# Mutations in a minibinder against a cyanobacterial mitomycin resistance protein

Target, mitomycin resistance protein from Cyanophyceae (possibly a single domain): MQKPLNEVKKLEDLPNIGKAISADLRSIGIDSPNQLKLREPLDIFNELASVMWHRHDPCLLDSLISAKRFLNGEAAQPWWHYTDERRILLKSYAKEKRNIEI

Starting binder: SRRRRRRFAERMGDLQDYGDDEWDEFLDHMEKEVEEAESPEDLDELEFMLEMLEYMYDEYRDKMSDKNRRRFRRLIRRARRAIRRLRRMQ

Predicted complex (target, then binder):
Amino acid sequence: MQKPLNEVKKLEDLPNIGKAISADLRSIGIDSPNQLKLREPLDIFNELASVMWHRHDPCLLDSLISAKRFLNGEAAQPWWHYTDERRILLKSYAKEKRNIEI
Amino acid sequence: SRRRRRRFAERMGDLQDYGDDEWDEFLDHMEKEVEEAESPEDLDELEFMLEMLEYMYDEYRDKMSDKNRRRFRRLIRRARRAIRRLRRMQ
């Protein structure tokens, strides 16, 4: 069961964030929900992908989107509810990267 | 690998509480994901998805109705077929 937002104290209290994702976040210096809230999900995803096996786990980005939206007051949803948003973010990122590389 | 499969379970903490309605919703979503895989660029994601689906079925099939077990197995077969189809397009 998902804790209400005012009872969230640690990363593992967030929706779709368990022990494995929490460990990954801590490995790049994100130790708390407040620190996660200040970062963009795609930036976190790219930083993790550059270091580890997460390059091939697109569902990680869904979980990060879910967690940030919950921290901003939205209801918790299963991670697969964010798949369309993840795809849009990745397409926009790929387009921006091509435009910057002149 | 078994290590990657364990991390799925640790990420998916709410799956223990799923009933038939939650499995129906999940399967509806995943069926659309497999159907929408159209190009070889989708292969890495689809292969990851297949590993996830195989793990989830093996781990949670006893908590599914007969109907949803049949849907899940059919979905896994469709994902395998889609992967074979896309590999031939490379």
């Amino acid at each position: 069961m998902q804790k209400p937002l005012n009872e969230v104290k640690k990363l593992e209290d967030l929706p779709n964030i368990g022990k494995a994702i929490s460990a990954d976040l801590r490995s790049i210096g994100i130790d708390s929900p407040n620190q996660l809230k200040l970062r963009e999900p795609l930036d976190i995803f790219n930083e993790l992908a550059s270091v580890m096996w997460h390059r091939h786990d697109p569902c990680l980005l869904d979980s990060l989107i879910s967690a940030k939206r919950f921290l901003n007051g939205e209801a918790a949803q299963p991670w697969w509810h964010y798949t369309d948003e993840r795809r849009i973010l990745l397409k926009s990122y790929a387009k921006e990267k091509r435009n910057i590389e002149i | 690998s078994r290590r990657r499969r364990r991390r799925f379970a640790e990420r998916m903490g709410d799956l223990q509480d799923y009933g038939d309605d939650e499995w129906d919703e999940f399967l509806d979503h995943m069926e659309k994901e497999v159907e929408e895989a159209e190009s070889p660029e989708d292969l890495d994601e689809l292969e990851f998805m297949l590993e996830m689906l195989e793990y989830m079925y093996d781990e949670y099939r006893d908590k599914m109705s007969d109907k949803n077990r049949r849907r899940f197995r059919r979905l896994i077969r469709r994902a395998r077929r889609a992967i074979r189809r896309l590999r031939r397009m490379q």

All structures and binding outcomes below were predicted by computation, not measured.

## Trial 1. R11K/F26L

In the starting binder, the first reference, R11 in helix 1 packed against target I21 and formed a salt bridge with target D57. F26 in helix 2 lay against target W80. With R11K/F26L, the binder was predicted to hold the target about as firmly, and the reference stood. K11 hydrogen-bonded to target S63 and the C59 backbone, perhaps offsetting the lost salt bridge, while L26 preserved a nonpolar contact with W80.

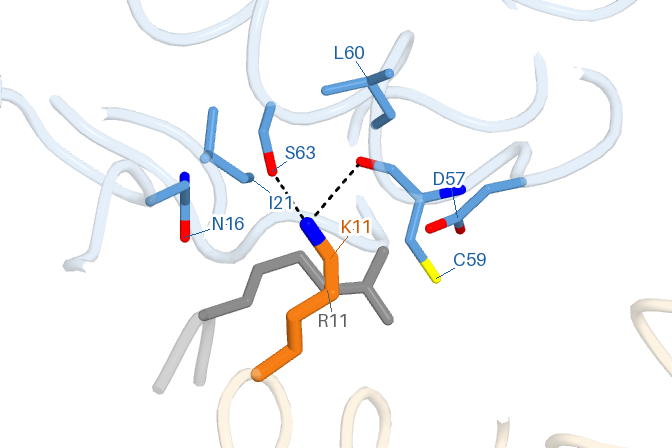
R11K near target I21, D57, C59 and S63, with the old side chain gray, the new one orange and target residues blue. Only one of the repeated predictions is pictured each time, with dashes for its possible hydrogen bonds; some don't hold up in repeat predictions, and the text doesn't count them.

## Trial 2. R11A/H29F

R11A removed the side chain that paired with target D57, and H29F replaced a helix 2 histidine that touched target W80 and hydrogen-bonded to target T83. Binding was expected to be neither stronger nor weaker, so neither mutation was kept. The pose shifted: A11 touched I21 and made a backbone hydrogen bond with target G18, F29 packed against W80 and T83, and binder M30 left target W79. The original polar contacts appeared dispensable, at least with this rearrangement.

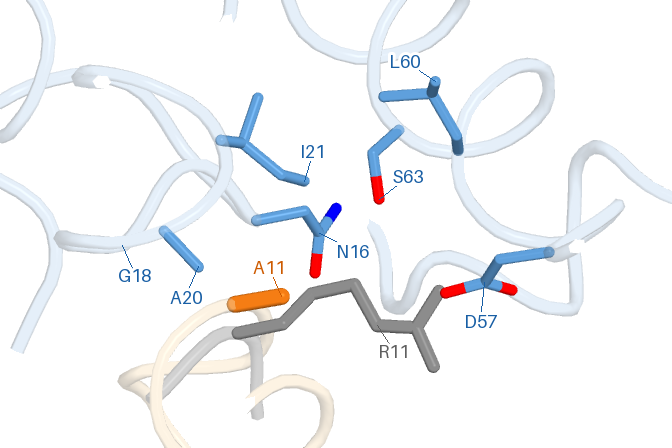
R11A near target G18, A20, I21 and D57.

## Trial 3. E10S/E25Y

Binder E10 in helix 1 only grazed target G18, K19 and A20, while E25 in helix 2 brushed target W80 and H81. Carrying E10S/E25Y, the binder was predicted to bind less readily, and the pair was discarded. The variant could not be placed reliably on the target. Such faint original contacts did not explain the loss.

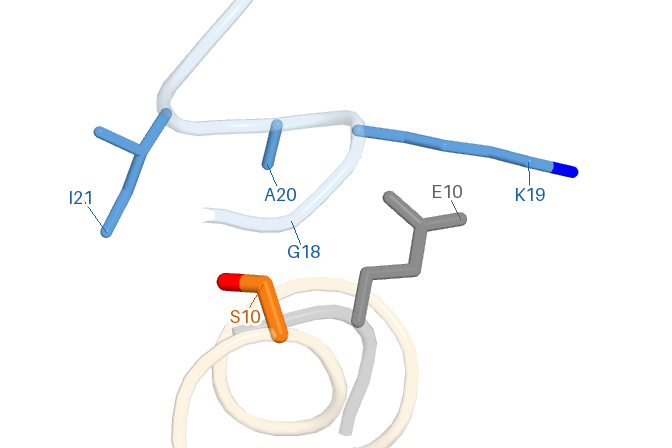
E10S near target G18, K19, A20 and I21.

## Trial 4. H29W/F48N

Binder H29 contacted target W80 and T83, and F48 in helix 3 rested on target D57, P58 and C59. The prediction for H29W/F48N was worse binding, leaving the reference unchanged. No dependable pose emerged. A small, polar asparagine may have covered the P58 surface poorly, although crowding by W29 could also have contributed.

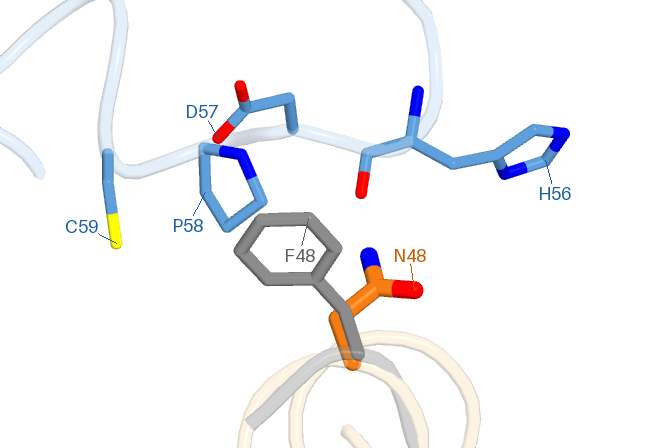
F48N near target H56, D57, P58 and C59, with the variant laid onto the reference pose.

## Trial 5. F26K/D44Q

Binder F26 packed against target W80, whereas D44 in helix 3 had no persistent target contact. F26K/D44Q was predicted to leave the binder bound far less tightly and was dropped. Its placement was uncertain. Since leucine had been tolerated at position 26, a charge beside the W80 ring was a plausible cause, but the effect of D44Q was not separated.

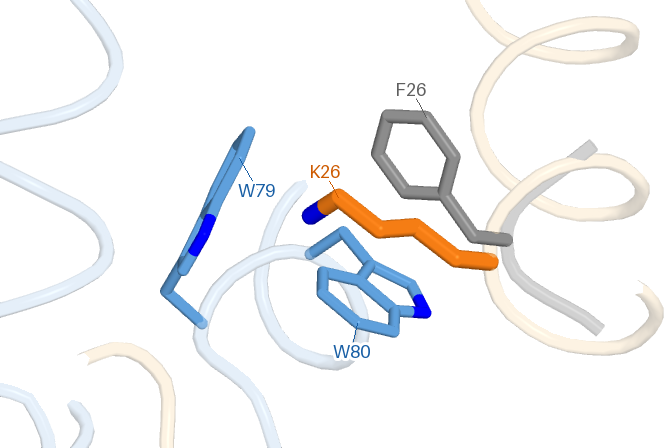
F26K near target W79 and W80, with the variant laid onto the reference pose.

## Trial 6. E33T/F48W

Binder E33 in helix 2 formed a salt bridge with target R87 but also lay near the like-charged target D84. F48 covered target D57 through C59. Judged against the reference, the modelled hold of E33T/F48W was firmer, and this variant became the reference.

T33 only skimmed target T83, and W48 packed along target H56, D57 and P58. Binder E10 gained backbone hydrogen bonds from target G18 and I21, while binder R11 lost its packing on I21 and M12 its packing on target W79. Relief of repulsion, the broader ring or the adjustment of helix 1 could each have helped.

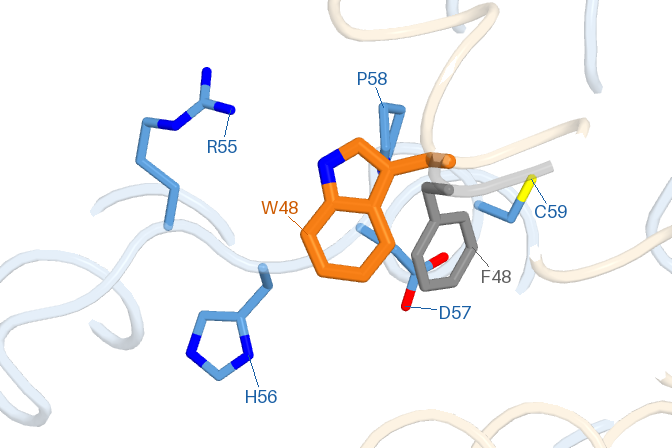
F48W near target R55, H56, D57, P58 and C59.

## Trial 7. R7K/R11F

Binder R7 in helix 1 touched target A20 and paired with target D24. R11 paired with target D57 and packed against target C59 and W79. With R7K/R11F, the computed hold was about as firm, and the reference was retained. K7 made no lasting contact, while F11 lay against D57, C59 and W79 and hydrogen-bonded to W79 through backbone. Either the salt bridges contributed little or aromatic packing compensated.

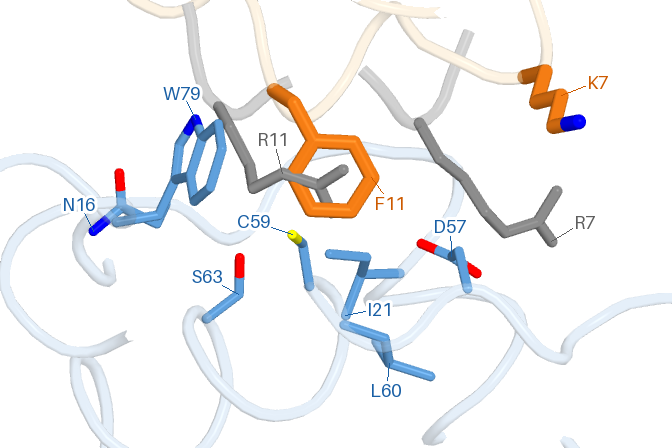
R11F, from the R7K/R11F variant, near target I21, D57, C59 and W79.

## Trial 8. E45L/M52N

In binder helix 3, E45 formed salt bridges with target R86 and R87, and M52 packed against target W79. E45L/M52N was expected to make binding far weaker and was not kept. The complex had no reliable arrangement. Leucine could not balance the arginines' charge, and asparagine may have been too short to reach W79; either could have been responsible.

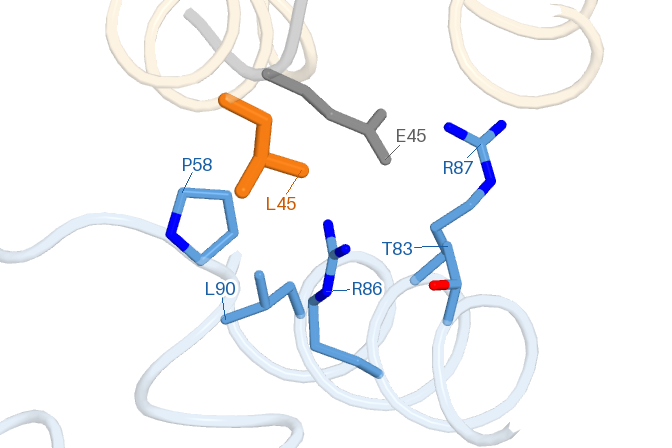
E45L near target P58, T83, R86 and R87.

## Trial 9. M12S/D44E

Binder M12 in helix 1 made only marginal contact with target W79, and D44 had come to form a salt bridge with target R55. Carrying M12S/D44E, the binder was predicted to bind much as before, so the reference stood. S12 had no stable contact, and E44 kept the R55 pairing. Apparently little was lost by shortening a peripheral side chain and conserving a charge.

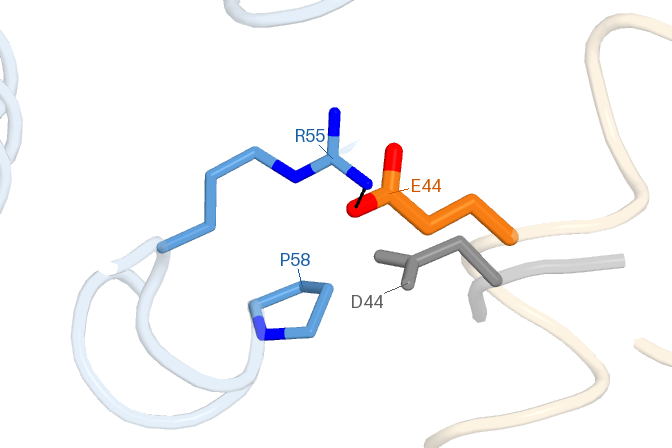
D44E near target R55 and P58.

## Trial 10. R7L/W48F

Binder R7 contacted target A20 and D24, and W48 spanned target H56 through P58. The prediction for R7L/W48F was essentially unchanged binding, and neither mutation was adopted. L7 packed against target A20 and I21, F48 retained D57 and P58, and binder E10 lost hydrogen bonds to the target G18 and I21 backbone. Either ring seemed adequate at position 48, unless L7 masked a cost.

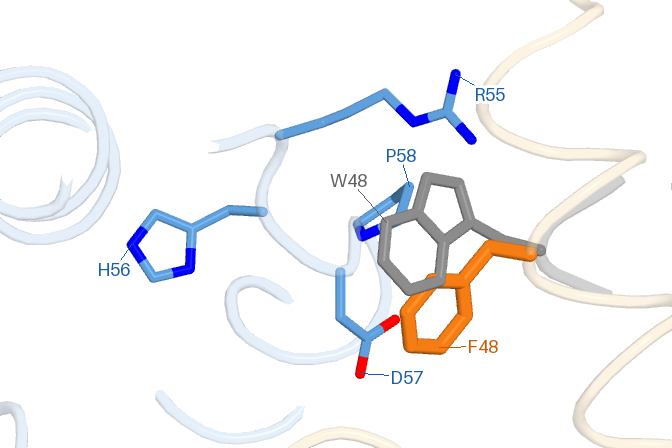
W48F near target R55, H56, D57 and P58.

## Trial 11. D44E/D66R

Binder D44 paired with target R55, whereas D66 in helix 4 made no sustained target contact. D44E/D66R was predicted to leave the binder bound about as tightly, and the reference was unchanged. E44 again paired with R55, and R66 stayed off the interface, which probably explained why the charge reversal was tolerated.

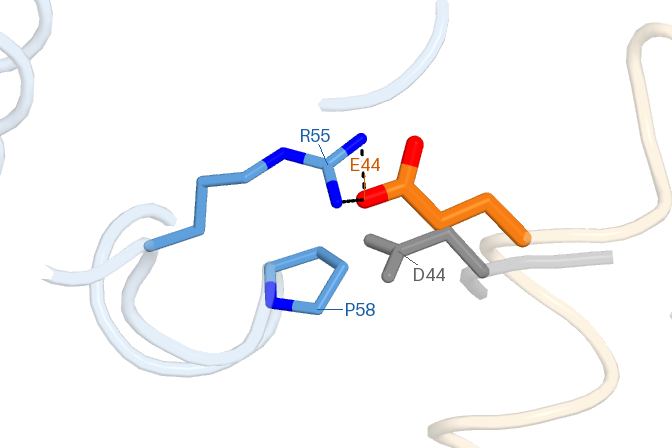
D44E near target R55 and P58.

## Trial 12. R7Y/E25D

Binder R7 lay against target A20 and paired with target D24, while E25 packed against target W80. Relative to the reference, the modelled hold of R7Y/E25D was firmer, and both mutations were carried forward.

Y7 packed against target A20, W53, H54 and D57 and hydrogen-bonded to D57. D25 hydrogen-bonded to target W80 and H81. Binder R3 also reached W53 and R11 regained target I21, while E10 lost hydrogen bonds to the target G18 and K19 backbone. Tyrosine's ring and hydroxyl may have supplied what lysine and leucine had not, but the shorter acid's hydrogen bonds were an equally plausible source of the gain.

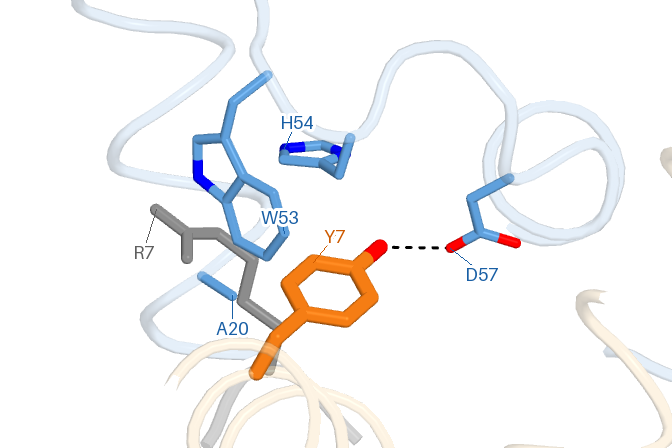
R7Y near target A20, W53, H54 and D57, with the old binder laid onto the new pose.

## Trial 13. K32R/D42Q

Binder K32 in helix 2 formed a salt bridge with target D84, and binder D42 formed one with target R87. With K32R/D42Q, the binder was predicted to hold the target about as firmly, and the reference remained. R32 kept the D84 pairing, but Q42 disengaged. Binder E36 also left R87 and the like-charged D84, while T33 gained a hydrogen bond to R87. These outer charge contacts appeared exchangeable.

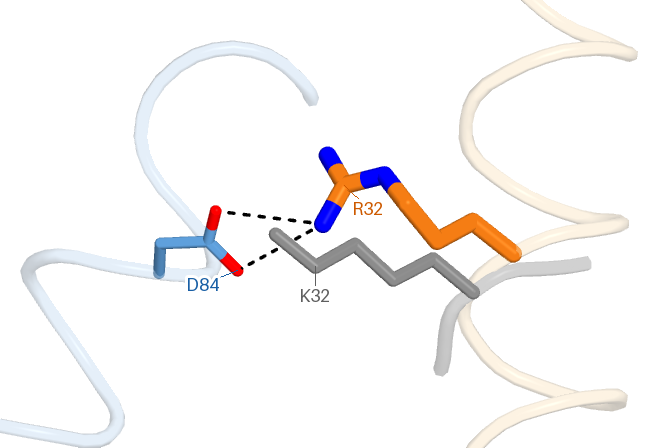
K32R near target D84.

## Trial 14. R11K/Y18F/F26W

Binder R11 packed against target I21 and W79, paired with target D57, and hydrogen-bonded to target S63 and the C59 backbone. Binder Y18, in a loop, and F26 both touched target W80. R11K/Y18F/F26W was expected to weaken binding and was set aside.

K11 contacted C59 and W79 but lost I21, D57 and S63. F18 and W26 still touched W80, although binder M30 no longer did. Because R11K had been tolerated earlier, crowding by W26 or loss of the Y18 hydroxyl was plausible, though R11 might have mattered more in this reference.

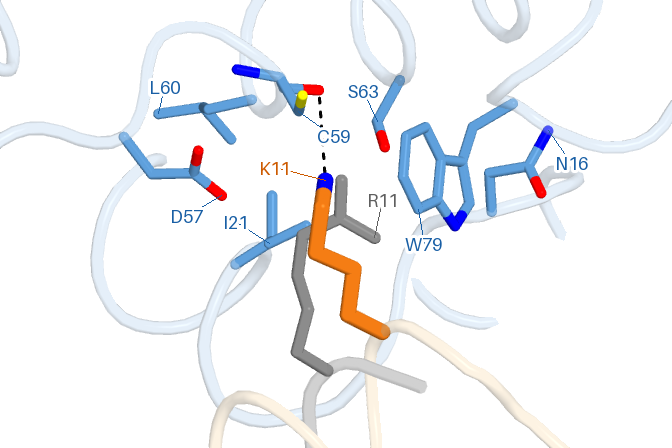
R11K near target I21, D57, C59, S63 and W79.

## Trial 15. Y7F/E45K

Binder Y7 hydrogen-bonded to target D57 and packed against target A20, W53 and H54. E45 touched target P58 and paired with target R86 and R87. Carrying Y7F/E45K, the binder was predicted to bind far less readily, so the reference stood.

F7 touched A20, D57 and target I21 but lost the hydrogen bond, W53 and H54. K45 placed a positive charge beside the arginines, and binder D42 lost its R87 salt bridge. Together with trial 8, this suggested a need for an acid at position 45, although neither trial changed that position alone.

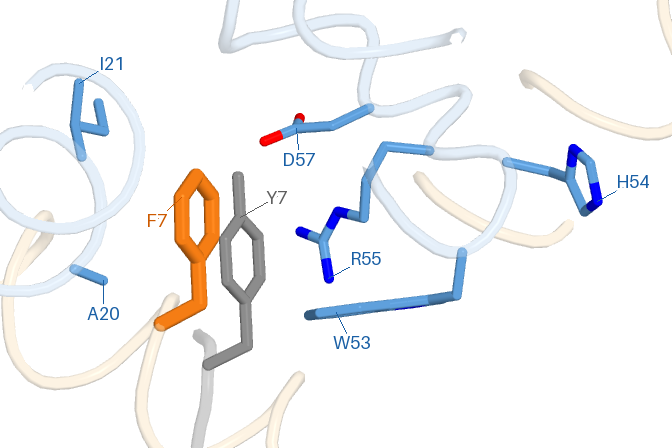
Y7F near target A20, I21, W53, H54 and D57.

## Trial 16. M12E/F26Y/M52Q

Binder M12 and M52 packed against target W79, and F26 against target W80. The prediction for M12E/F26Y/M52Q was better binding, and the variant became the reference.

All of that packing persisted, and E12 added a hydrogen bond to W79. Binder R11 lost W79 and its hydrogen bonds to target C59 and S63. The new bond may have helped, and glutamine may have preserved a reach that asparagine lacked, but no mutation could be credited individually.

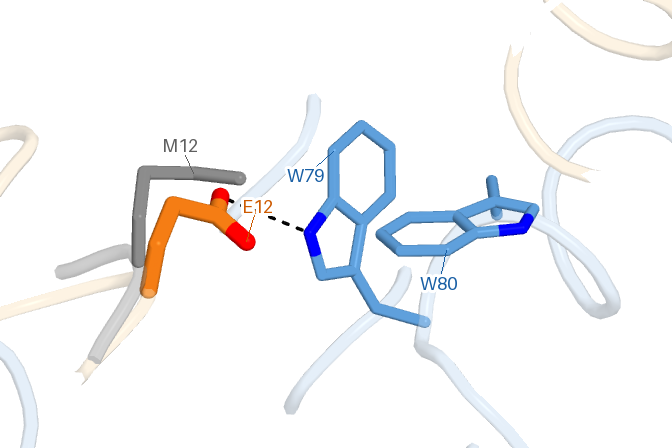
M12E near target W79 and W80.

## Final design and target preferences

The best design carried R7Y/M12E/E25D/F26Y/E33T/F48W/M52Q, from trials 6, 12 and 16. It had a confidently modelled interface and was predicted to bind far better than the starting binder.

Final binder: SRRRRRYFAEREGDLQDYGDDEWDDYLDHMEKTVEEAESPEDLDELEWMLEQLEYMYDEYRDKMSDKNRRRFRRLIRRARRAIRRLRRMQ

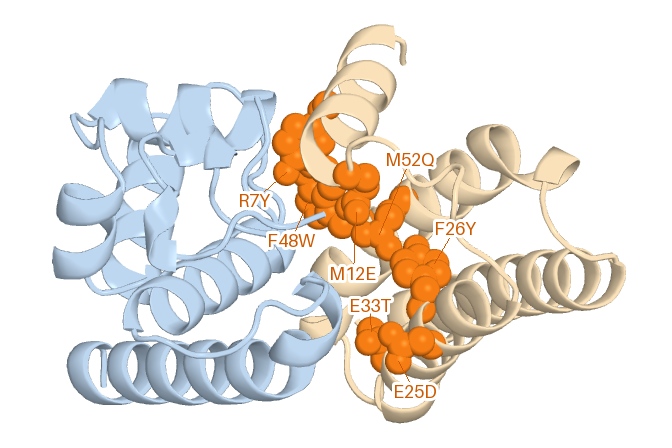
The final complex, with the target pale blue, the binder pale orange and side chains that differ from the start shown as orange spheres.

The predictions favored enclosing target W79 and W80 with binder Y18, M30, a moderately sized uncharged residue at 26 and a long side chain at 52, supported by hydrogen bonds from E12 and D25. They also favored an aromatic ring at binder position 48 over target D57 and P58, tyrosine at 7 between target A20 and D57, and an acid at 45 facing target R86 and R87. Binder positions 11 and 66 tolerated substantial changes, while 32 and 44 accepted replacements of the same charge.

The substitutions to avoid were leucine or lysine at binder position 45, lysine and possibly tryptophan at 26, asparagine at 48 or 52, and the E10S/E25Y pair. Because every trial combined mutations, these preferences for individual positions remained inferences.